# Replacements in an antibody Fv directed at a MafI family immunity protein

Target, a MafI family immunity protein from Sphingomonas (possibly a single domain of it): MNDIAHRVRTLGLGFTDRIESWRLGFALEYIDFNELPLAFETLYTYIDEYSEKISSTEFRELNELSQLLNTPLNSVTRGGLTDLISDQD

Starting Fv, numbered sequentially along each chain: VH: EVQLVESGGGLVQPGGSLRLSCAASGFTSLSIWVHWVRQAPGKGLEWVASIHKSLGLISYADSVKGRFTISADTSKNTAYLQMNSLRAEDTAVYYCARVDVELFGGIESLSVYWGQGTLVTVSS VL: DIQMTQSPSSLSASVGDRVTITCRASQSVRNLLAWYQQKPGKAPKLLIYSASSLSSGVPSRFSGSRSGTDFTLTISSLQPEDFATYYCQQEMLGKYTFGQGTKVEIK

Co-folded model of the target and the binder:
Amino acid sequence: MNDIAHRVRTLGLGFTDRIESWRLGFALEYIDFNELPLAFETLYTYIDEYSEKISSTEFRELNELSQLLNTPLNSVTRGGLTDLISDQD
Amino acid sequence: EVQLVESGGGLVQPGGSLRLSCAASGFTSLSIWVHWVRQAPGKGLEWVASIHKSLGLISYADSVKGRFTISADTSKNTAYLQMNSLRAEDTAVYYCARVDVELFGGIESLSVYWGQGTLVTVSS
Amino acid sequence: DIQMTQSPSSLSASVGDRVTITCRASQSVRNLLAWYQQKPGKAPKLLIYSASSLSSGVPSRFSGSRSGTDFTLTISSLQPEDFATYYCQQEMLGKYTFGQGTKVEIK
């Protein structure tokens, strides 16, 4: 479980070029309150709402973490995240 | 109720060292998220360093990288700036600024709290 | 490094005036931009974050906007307490670069 929390933080850190650090910090703070599923849910919601693009590697990590944390992405969120995938540049 | 108090400023020779402290009280968030920002006399604001405990990120301005180290002690709710190899151009008032994010009516609200500053003078 | 260029460096205005301050980033910072107010001898105060979000307790006469790499702080009707220096700050990649500041003086 420490490994999953580290992966969630690492995912969040990767978005400092696309999402405000205060939003990322707010989402990841839930890990410190032993609320890892909520941290992940908050993070992917912000990625869907505020990031203009994600890599296919990032999308894969979101799906893997969703499965590991038993926090399934709803069809609207998954569709929105799929639309953001861009491996150009 | 919310307070940030900087301390540790003073007069130091070039090449010397100082350690600044930013002690916090009254905050609802337990996560330490602090920036050090300095202002030379009559000049503008210059970001120096940041620590984001929840994000696991520490960053420095290029002008201080390798000379300054930011750290935090969660048990004391205090952030620190260790300043080594000080130069005349490091003379400034040093502010700490702490980011606080709360849910207010179910909506995220950002606040940034500032101390009143501590003067660092680097002079021979 | 991302450079933030503010204009004008200073301006004189009267109470009631509409004041506009511009900040240009040397490359895209998306919406990762804040505006701060600073009065002499005081610590800065956050006005706007995320380019256009008003910080708690900040009067509604302040607003922020973005057009590409150009960001604007507007004060719709200048009040006596608004005479101060204003700074933009970008937040890209966990770095927090300030513009050089814009001093707003009473005319």

All structures and changes in binding were predicted, not measured.

## Lysine in place of heavy-chain Ser54

Lysine in place of heavy-chain Ser54 made predicted binding weaker. This CDR-H2 serine had hydrogen-bonded to target Asp32, packed against Glu29 and formed a backbone hydrogen bond with Arg9. The variant could not be placed reliably, but lysine may have been too long for the site.

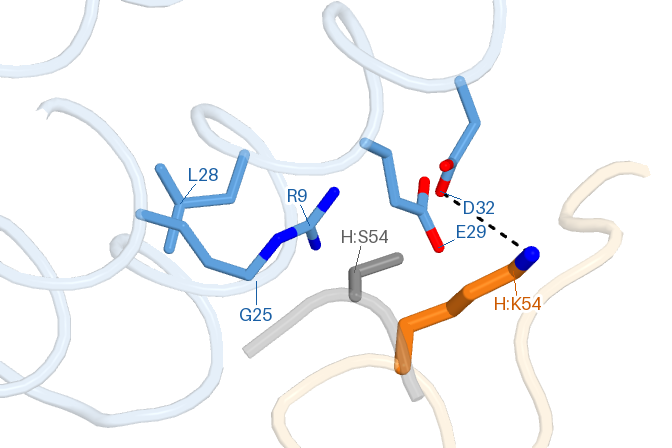
Lysine (orange) in place of heavy-chain Ser54 (gray), with target Arg9, Gly25, Leu28, Glu29 and Asp32 (blue). Each close-up shows one of several predicted models, with close polar atoms joined by dashes; some don't hold up in repeat predictions, and the text doesn't count them.

## Valine in place of light-chain Ser50, alanine in place of Leu93

Valine in place of light-chain Ser50, with alanine in place of Leu93, yielded a much looser binder in prediction. The serine, in CDR-L2, had hydrogen-bonded to target Glu20 and Trp22, which a valine side chain cannot do. The leucine, in CDR-L3, had packed on target Asp17 and made a backbone hydrogen bond with Thr16. No dependable pose emerged, and either replacement could have been responsible.

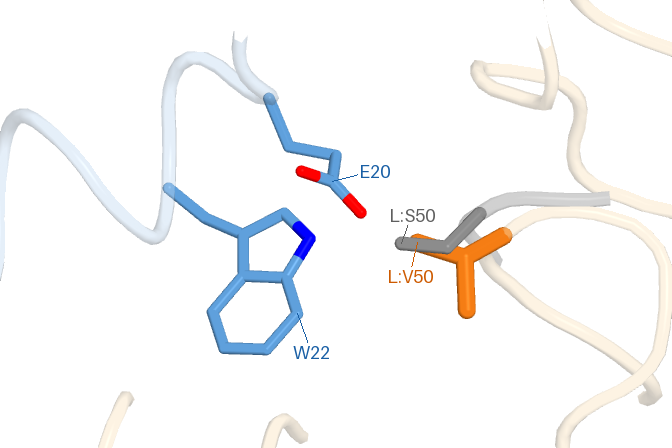
Valine in place of light-chain Ser50, with target Glu20 and Trp22.

## Glutamate in place of light-chain Arg30, valine in place of Glu91

With glutamate in place of light-chain Arg30 and valine in place of Glu91, the Fv was expected to bind less avidly. The CDR-L1 arginine had formed a salt bridge with target Glu52 and a hydrogen bond to the Arg18 backbone, whereas light-chain Glu91 only grazed the target. Repulsion from target Glu52 was plausible, although the pose was uncertain and the replacements were not separated.

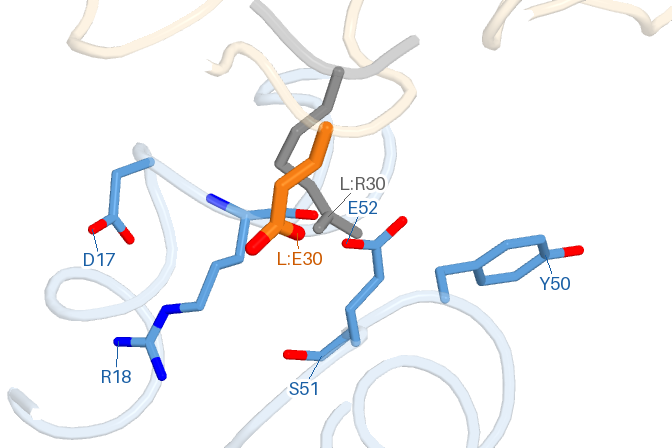
Glutamate in place of light-chain Arg30, with target Asp17, Arg18, Tyr50, Ser51 and Glu52.

## Histidine in place of light-chain Tyr96

When histidine was tried in place of light-chain Tyr96, modelled binding held about steady. The CDR-L3 tyrosine had only brushed target Ser21, and histidine made no persistent contact, so there was apparently little to lose. Light-chain Glu91 gained a hydrogen bond to the target Ser21 backbone, but the starting design remained the running best.

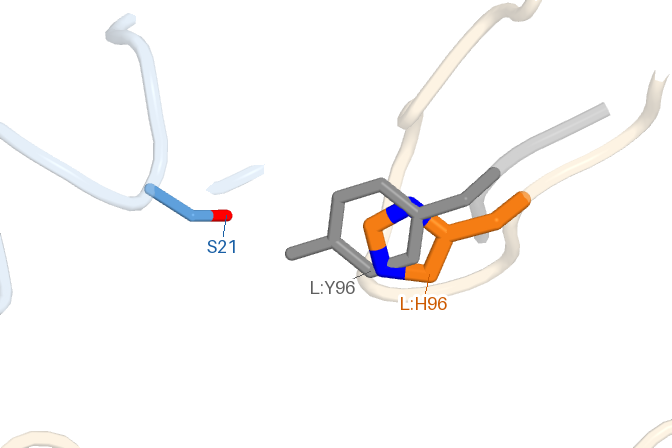
Histidine in place of light-chain Tyr96, with target Ser21.

## Valine in place of light-chain Tyr49

The Fv was modified with valine in place of light-chain Tyr49, and its predicted affinity stayed about level. This framework tyrosine had packed against target Trp22, a contact the shorter valine did not keep. Several heavy-chain residues also covered that tryptophan, perhaps making the tyrosine dispensable. The replacement was not retained.

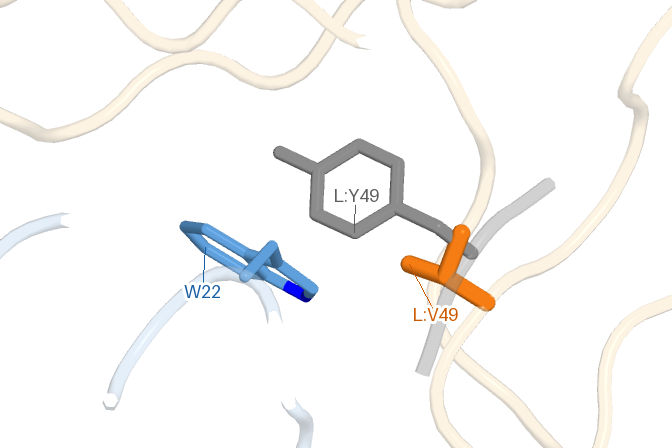
Valine in place of light-chain Tyr49, with target Trp22.

## Tyrosine in place of heavy-chain Leu110

For tyrosine in place of heavy-chain Leu110, the prediction was that binding went down. The CDR-H3 leucine had rested against target Trp22. The variant's pose was unresolved, but a large aromatic ring may have crowded a space suited to a compact side chain.

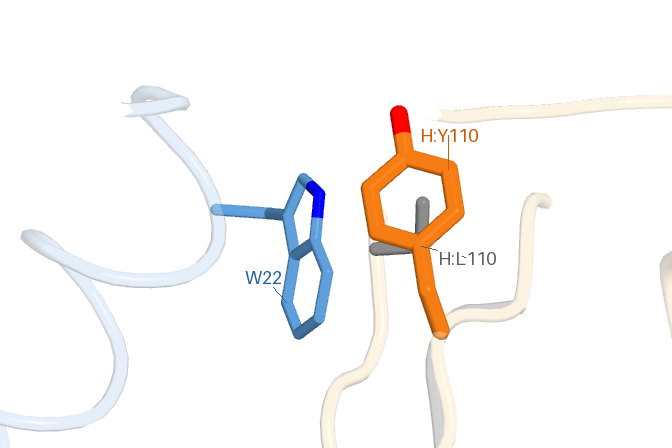
Tyrosine in place of heavy-chain Leu110, with target Trp22.

## Tryptophan in place of heavy-chain Glu108

Tryptophan in place of heavy-chain Glu108 made computed binding far weaker. The CDR-H3 glutamate had lain against target Trp22, Phe26 and Tyr46, hydrogen-bonding to the last. No convincing complex was obtained. Despite the aromatic surroundings, the indole was probably too bulky.

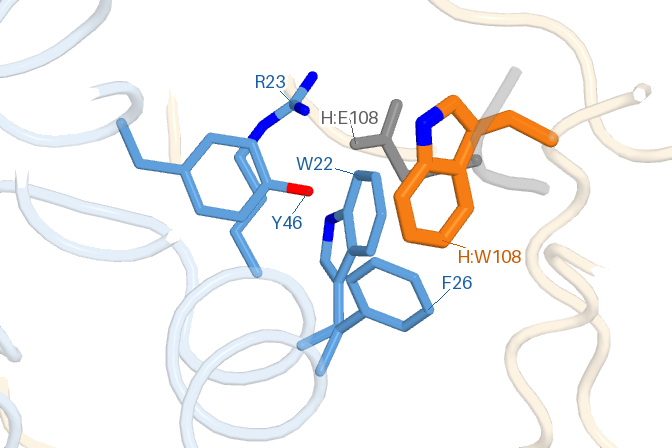
Tryptophan in place of heavy-chain Glu108, laid onto the earlier design's pose, with target Trp22, Arg23, Phe26 and Tyr46.

## Histidine in place of light-chain Leu93

Histidine in place of light-chain Leu93 yielded a binder predicted to be roughly equivalent to the running best. Histidine kept the packing on target Asp17, although the backbone hydrogen bond with Thr16 was no longer seen. Leucine itself therefore seemed inessential, but it was kept.

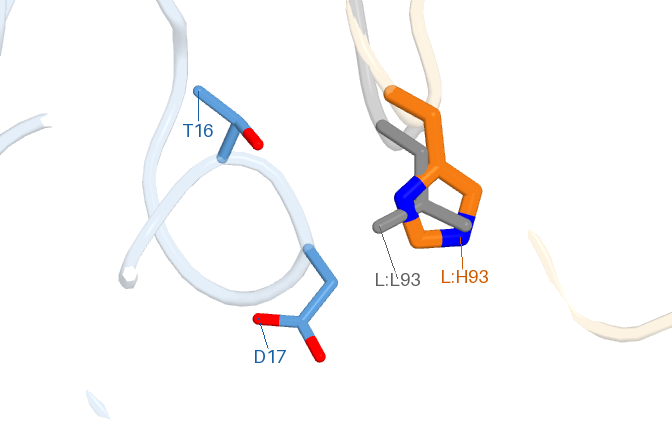
Histidine in place of light-chain Leu93, with target Thr16 and Asp17.

## Valine in place of heavy-chain Ser54, aspartate in place of Glu108

With valine in place of heavy-chain Ser54 and aspartate in place of Glu108, the Fv was expected to bind far less avidly. Valine added branching and removed the hydroxyl near target Asp32, while aspartate kept the charge but may have fallen short of target Tyr46. With an uncertain pose and two replacements, neither explanation could be confirmed.

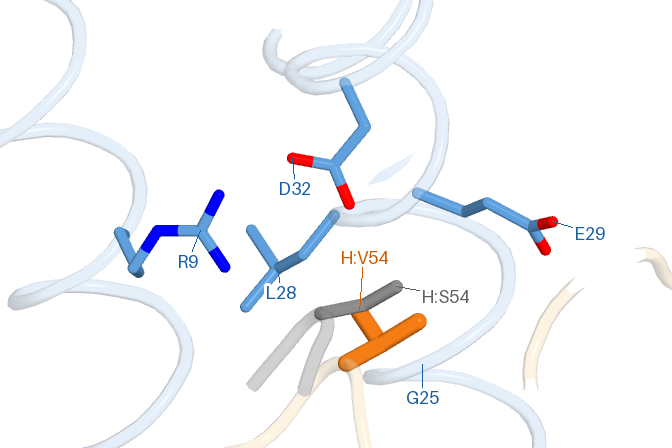
Valine in place of heavy-chain Ser54, with target Arg9, Gly25, Leu28, Glu29 and Asp32.

## Glutamine in place of heavy-chain Lys53, threonine in place of Glu108

When glutamine was tried in place of heavy-chain Lys53, with threonine in place of Glu108, modelled binding dropped. The CDR-H2 lysine had made only marginal contact with target Arg9. Threonine lacked glutamate's reach toward target Tyr46, a possible cause, but it was not tested alone and the variant had no reliable pose.

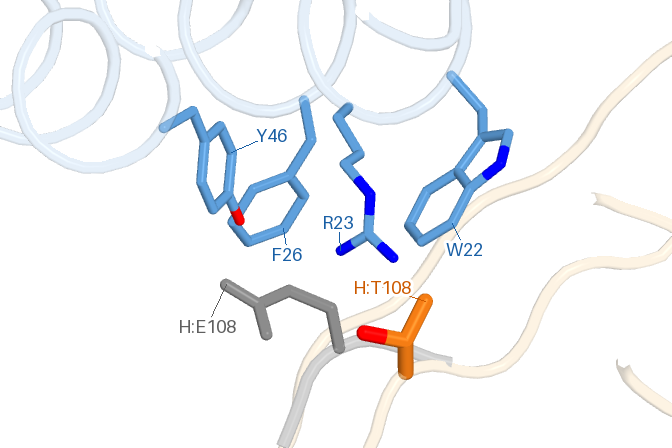
Threonine in place of heavy-chain Glu108, with target Trp22, Arg23, Phe26 and Tyr46.

## Glutamate in place of heavy-chain Trp33

The Fv was modified with glutamate in place of heavy-chain Trp33, and its predicted affinity rose sharply. The CDR-H1 tryptophan had packed on target Ser21 and Trp22, and glutamate kept only the Trp22 contact. Heavy-chain Ser54, however, gained packing on target Gly25 and Leu28, as did heavy-chain Leu55 on target Ser21. Removing the large ring may have let CDR-H2 settle against this helix. The variant became the running best.

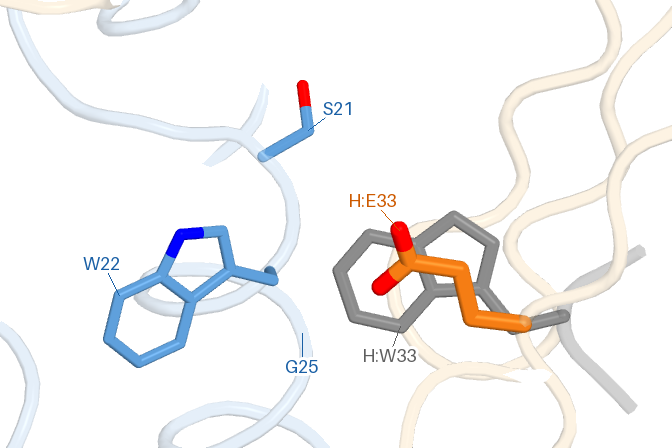
Glutamate in place of heavy-chain Trp33, with target Ser21, Trp22 and Gly25.

## Proline in place of heavy-chain Glu108, arginine in place of light-chain Met92

For proline in place of heavy-chain Glu108 and arginine in place of light-chain Met92, the prediction was essentially flat. In the running best, the glutamate also formed a salt bridge with target Arg23. Proline lost this and kept only packing on Tyr46. In CDR-L3, arginine preserved methionine's packing on target Asp17 and added a hydrogen bond to its backbone. A gain may have offset a loss, or both replacements may have mattered little. The pair was not carried forward.

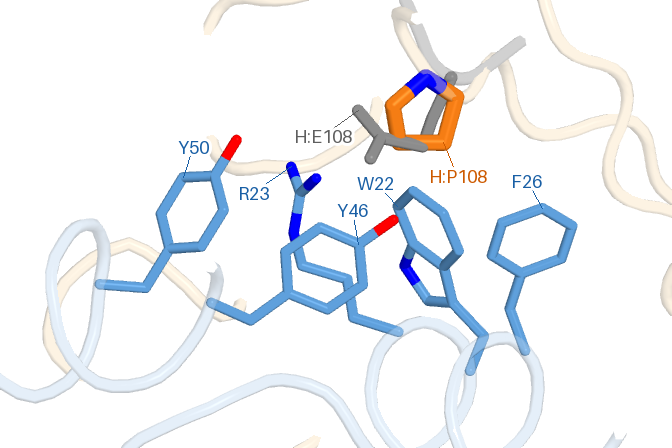
Proline in place of heavy-chain Glu108, with target Trp22, Arg23, Phe26, Tyr46 and Tyr50.

## Glycine in place of light-chain Arg30, arginine in place of Met92

Glycine in place of light-chain Arg30, with arginine in place of Met92, made predicted binding stronger. The outgoing arginine had paired with target Glu52 and hydrogen-bonded to the Asp17 and Ser51 backbones, but it also lay near the like-charged target Lys53. Glycine gave up those bonds and removed that possible repulsion. The incoming arginine formed both a salt bridge with target Asp17 and a hydrogen bond to its backbone. The positive charge may thus have been better placed, though neither replacement was tested alone. Both entered the running best.

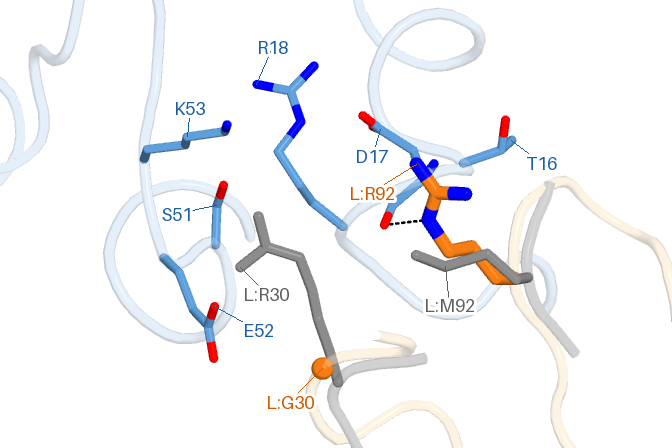
Glycine in place of light-chain Arg30 and arginine in place of Met92, with target Thr16, Asp17, Arg18, Ser51, Glu52 and Lys53.

## Proline in place of heavy-chain Leu110

Proline in place of heavy-chain Leu110 yielded a tighter binder in prediction. Like leucine, it packed on target Trp22. Nearby, heavy-chain Glu108 regained packing on that tryptophan and the salt bridge with target Arg23, which had lapsed in the previous variant. Unlike the bulky tyrosine, the compact proline ring may have fitted the space while steadying CDR-H3. It was carried forward.

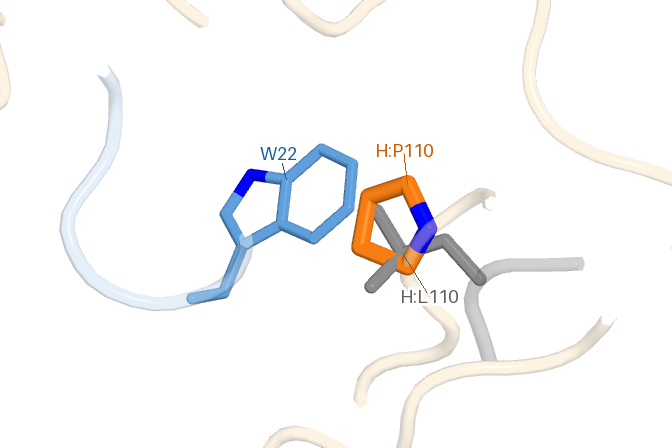
Proline in place of heavy-chain Leu110, with target Trp22.

## Alanine in place of light-chain Asn31, lysine in place of Tyr96

With alanine in place of light-chain Asn31 and lysine in place of Tyr96, the Fv was expected to bind less avidly. Before and after, these positions only skimmed target Glu20 and Ser21, respectively, so their own contacts did not explain the decline. Elsewhere, CDR-H2 contacts shifted, and heavy-chain Ser54 lost its backbone hydrogen bond with target Arg9 and its packing on Gly25. Neither replacement was kept.

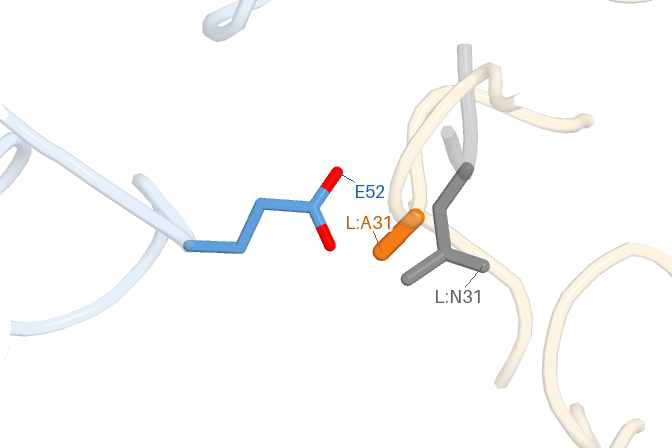
Alanine in place of light-chain Asn31, with target Glu52.

## The resulting Fv

The best design overall carried heavy-chain Glu33 and Pro110 with light-chain Gly30 and Arg92. It was predicted to bind far better than the starting Fv, with a confidently modelled interface.

Its sequence: VH: EVQLVESGGGLVQPGGSLRLSCAASGFTSLSIEVHWVRQAPGKGLEWVASIHKSLGLISYADSVKGRFTISADTSKNTAYLQMNSLRAEDTAVYYCARVDVELFGGIESPSVYWGQGTLVTVSS VL: DIQMTQSPSSLSASVGDRVTITCRASQSVGNLLAWYQQKPGKAPKLLIYSASSLSSGVPSRFSGSRSGTDFTLTISSLQPEDFATYYCQQERLGKYTFGQGTKVEIK

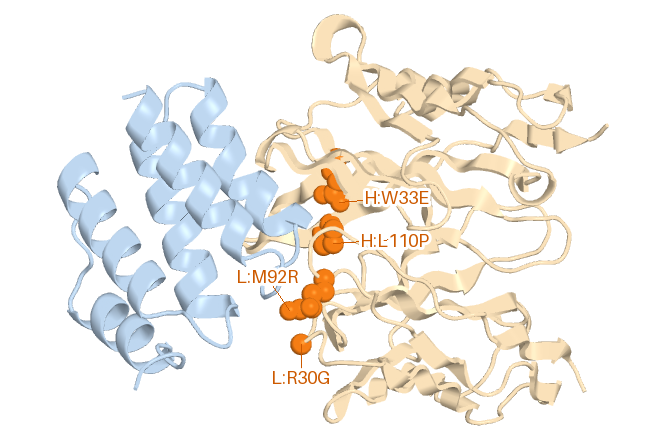
The final complex, with the target in pale blue, the Fv in pale orange and the side chains that differ from the start as orange spheres.

## What the predictions favored

Target Trp22 and Phe26 formed the center of the site. The predictions favored compact nonpolar partners for the tryptophan, namely heavy-chain Val99, Val101 and Pro110, with heavy-chain Val101 and Leu103 covering the phenylalanine. Glutamate at heavy-chain 108 reached both target Arg23 and Tyr46, although proline was tolerated in one paired variant.

Along the target helix from Ser21 to Leu28, the predictions favored glutamate over tryptophan at heavy-chain 33 and a small serine at 54, while heavy-chain Leu55 packed on target Leu13, Leu24 and Leu28. On the light chain, the favored design offered a hydroxyl at position 50 to target Glu20 and an arginine at 92 to target Asp17, together with glycine at 30. Light-chain Arg66 paired with target Glu52.

The clearest things to avoid were large aromatic side chains at heavy-chain 33, 108 and 110, and lysine at heavy-chain 54. Valine at light-chain 50 and glutamate at light-chain 30 were also suspect, but only on evidence from paired replacements.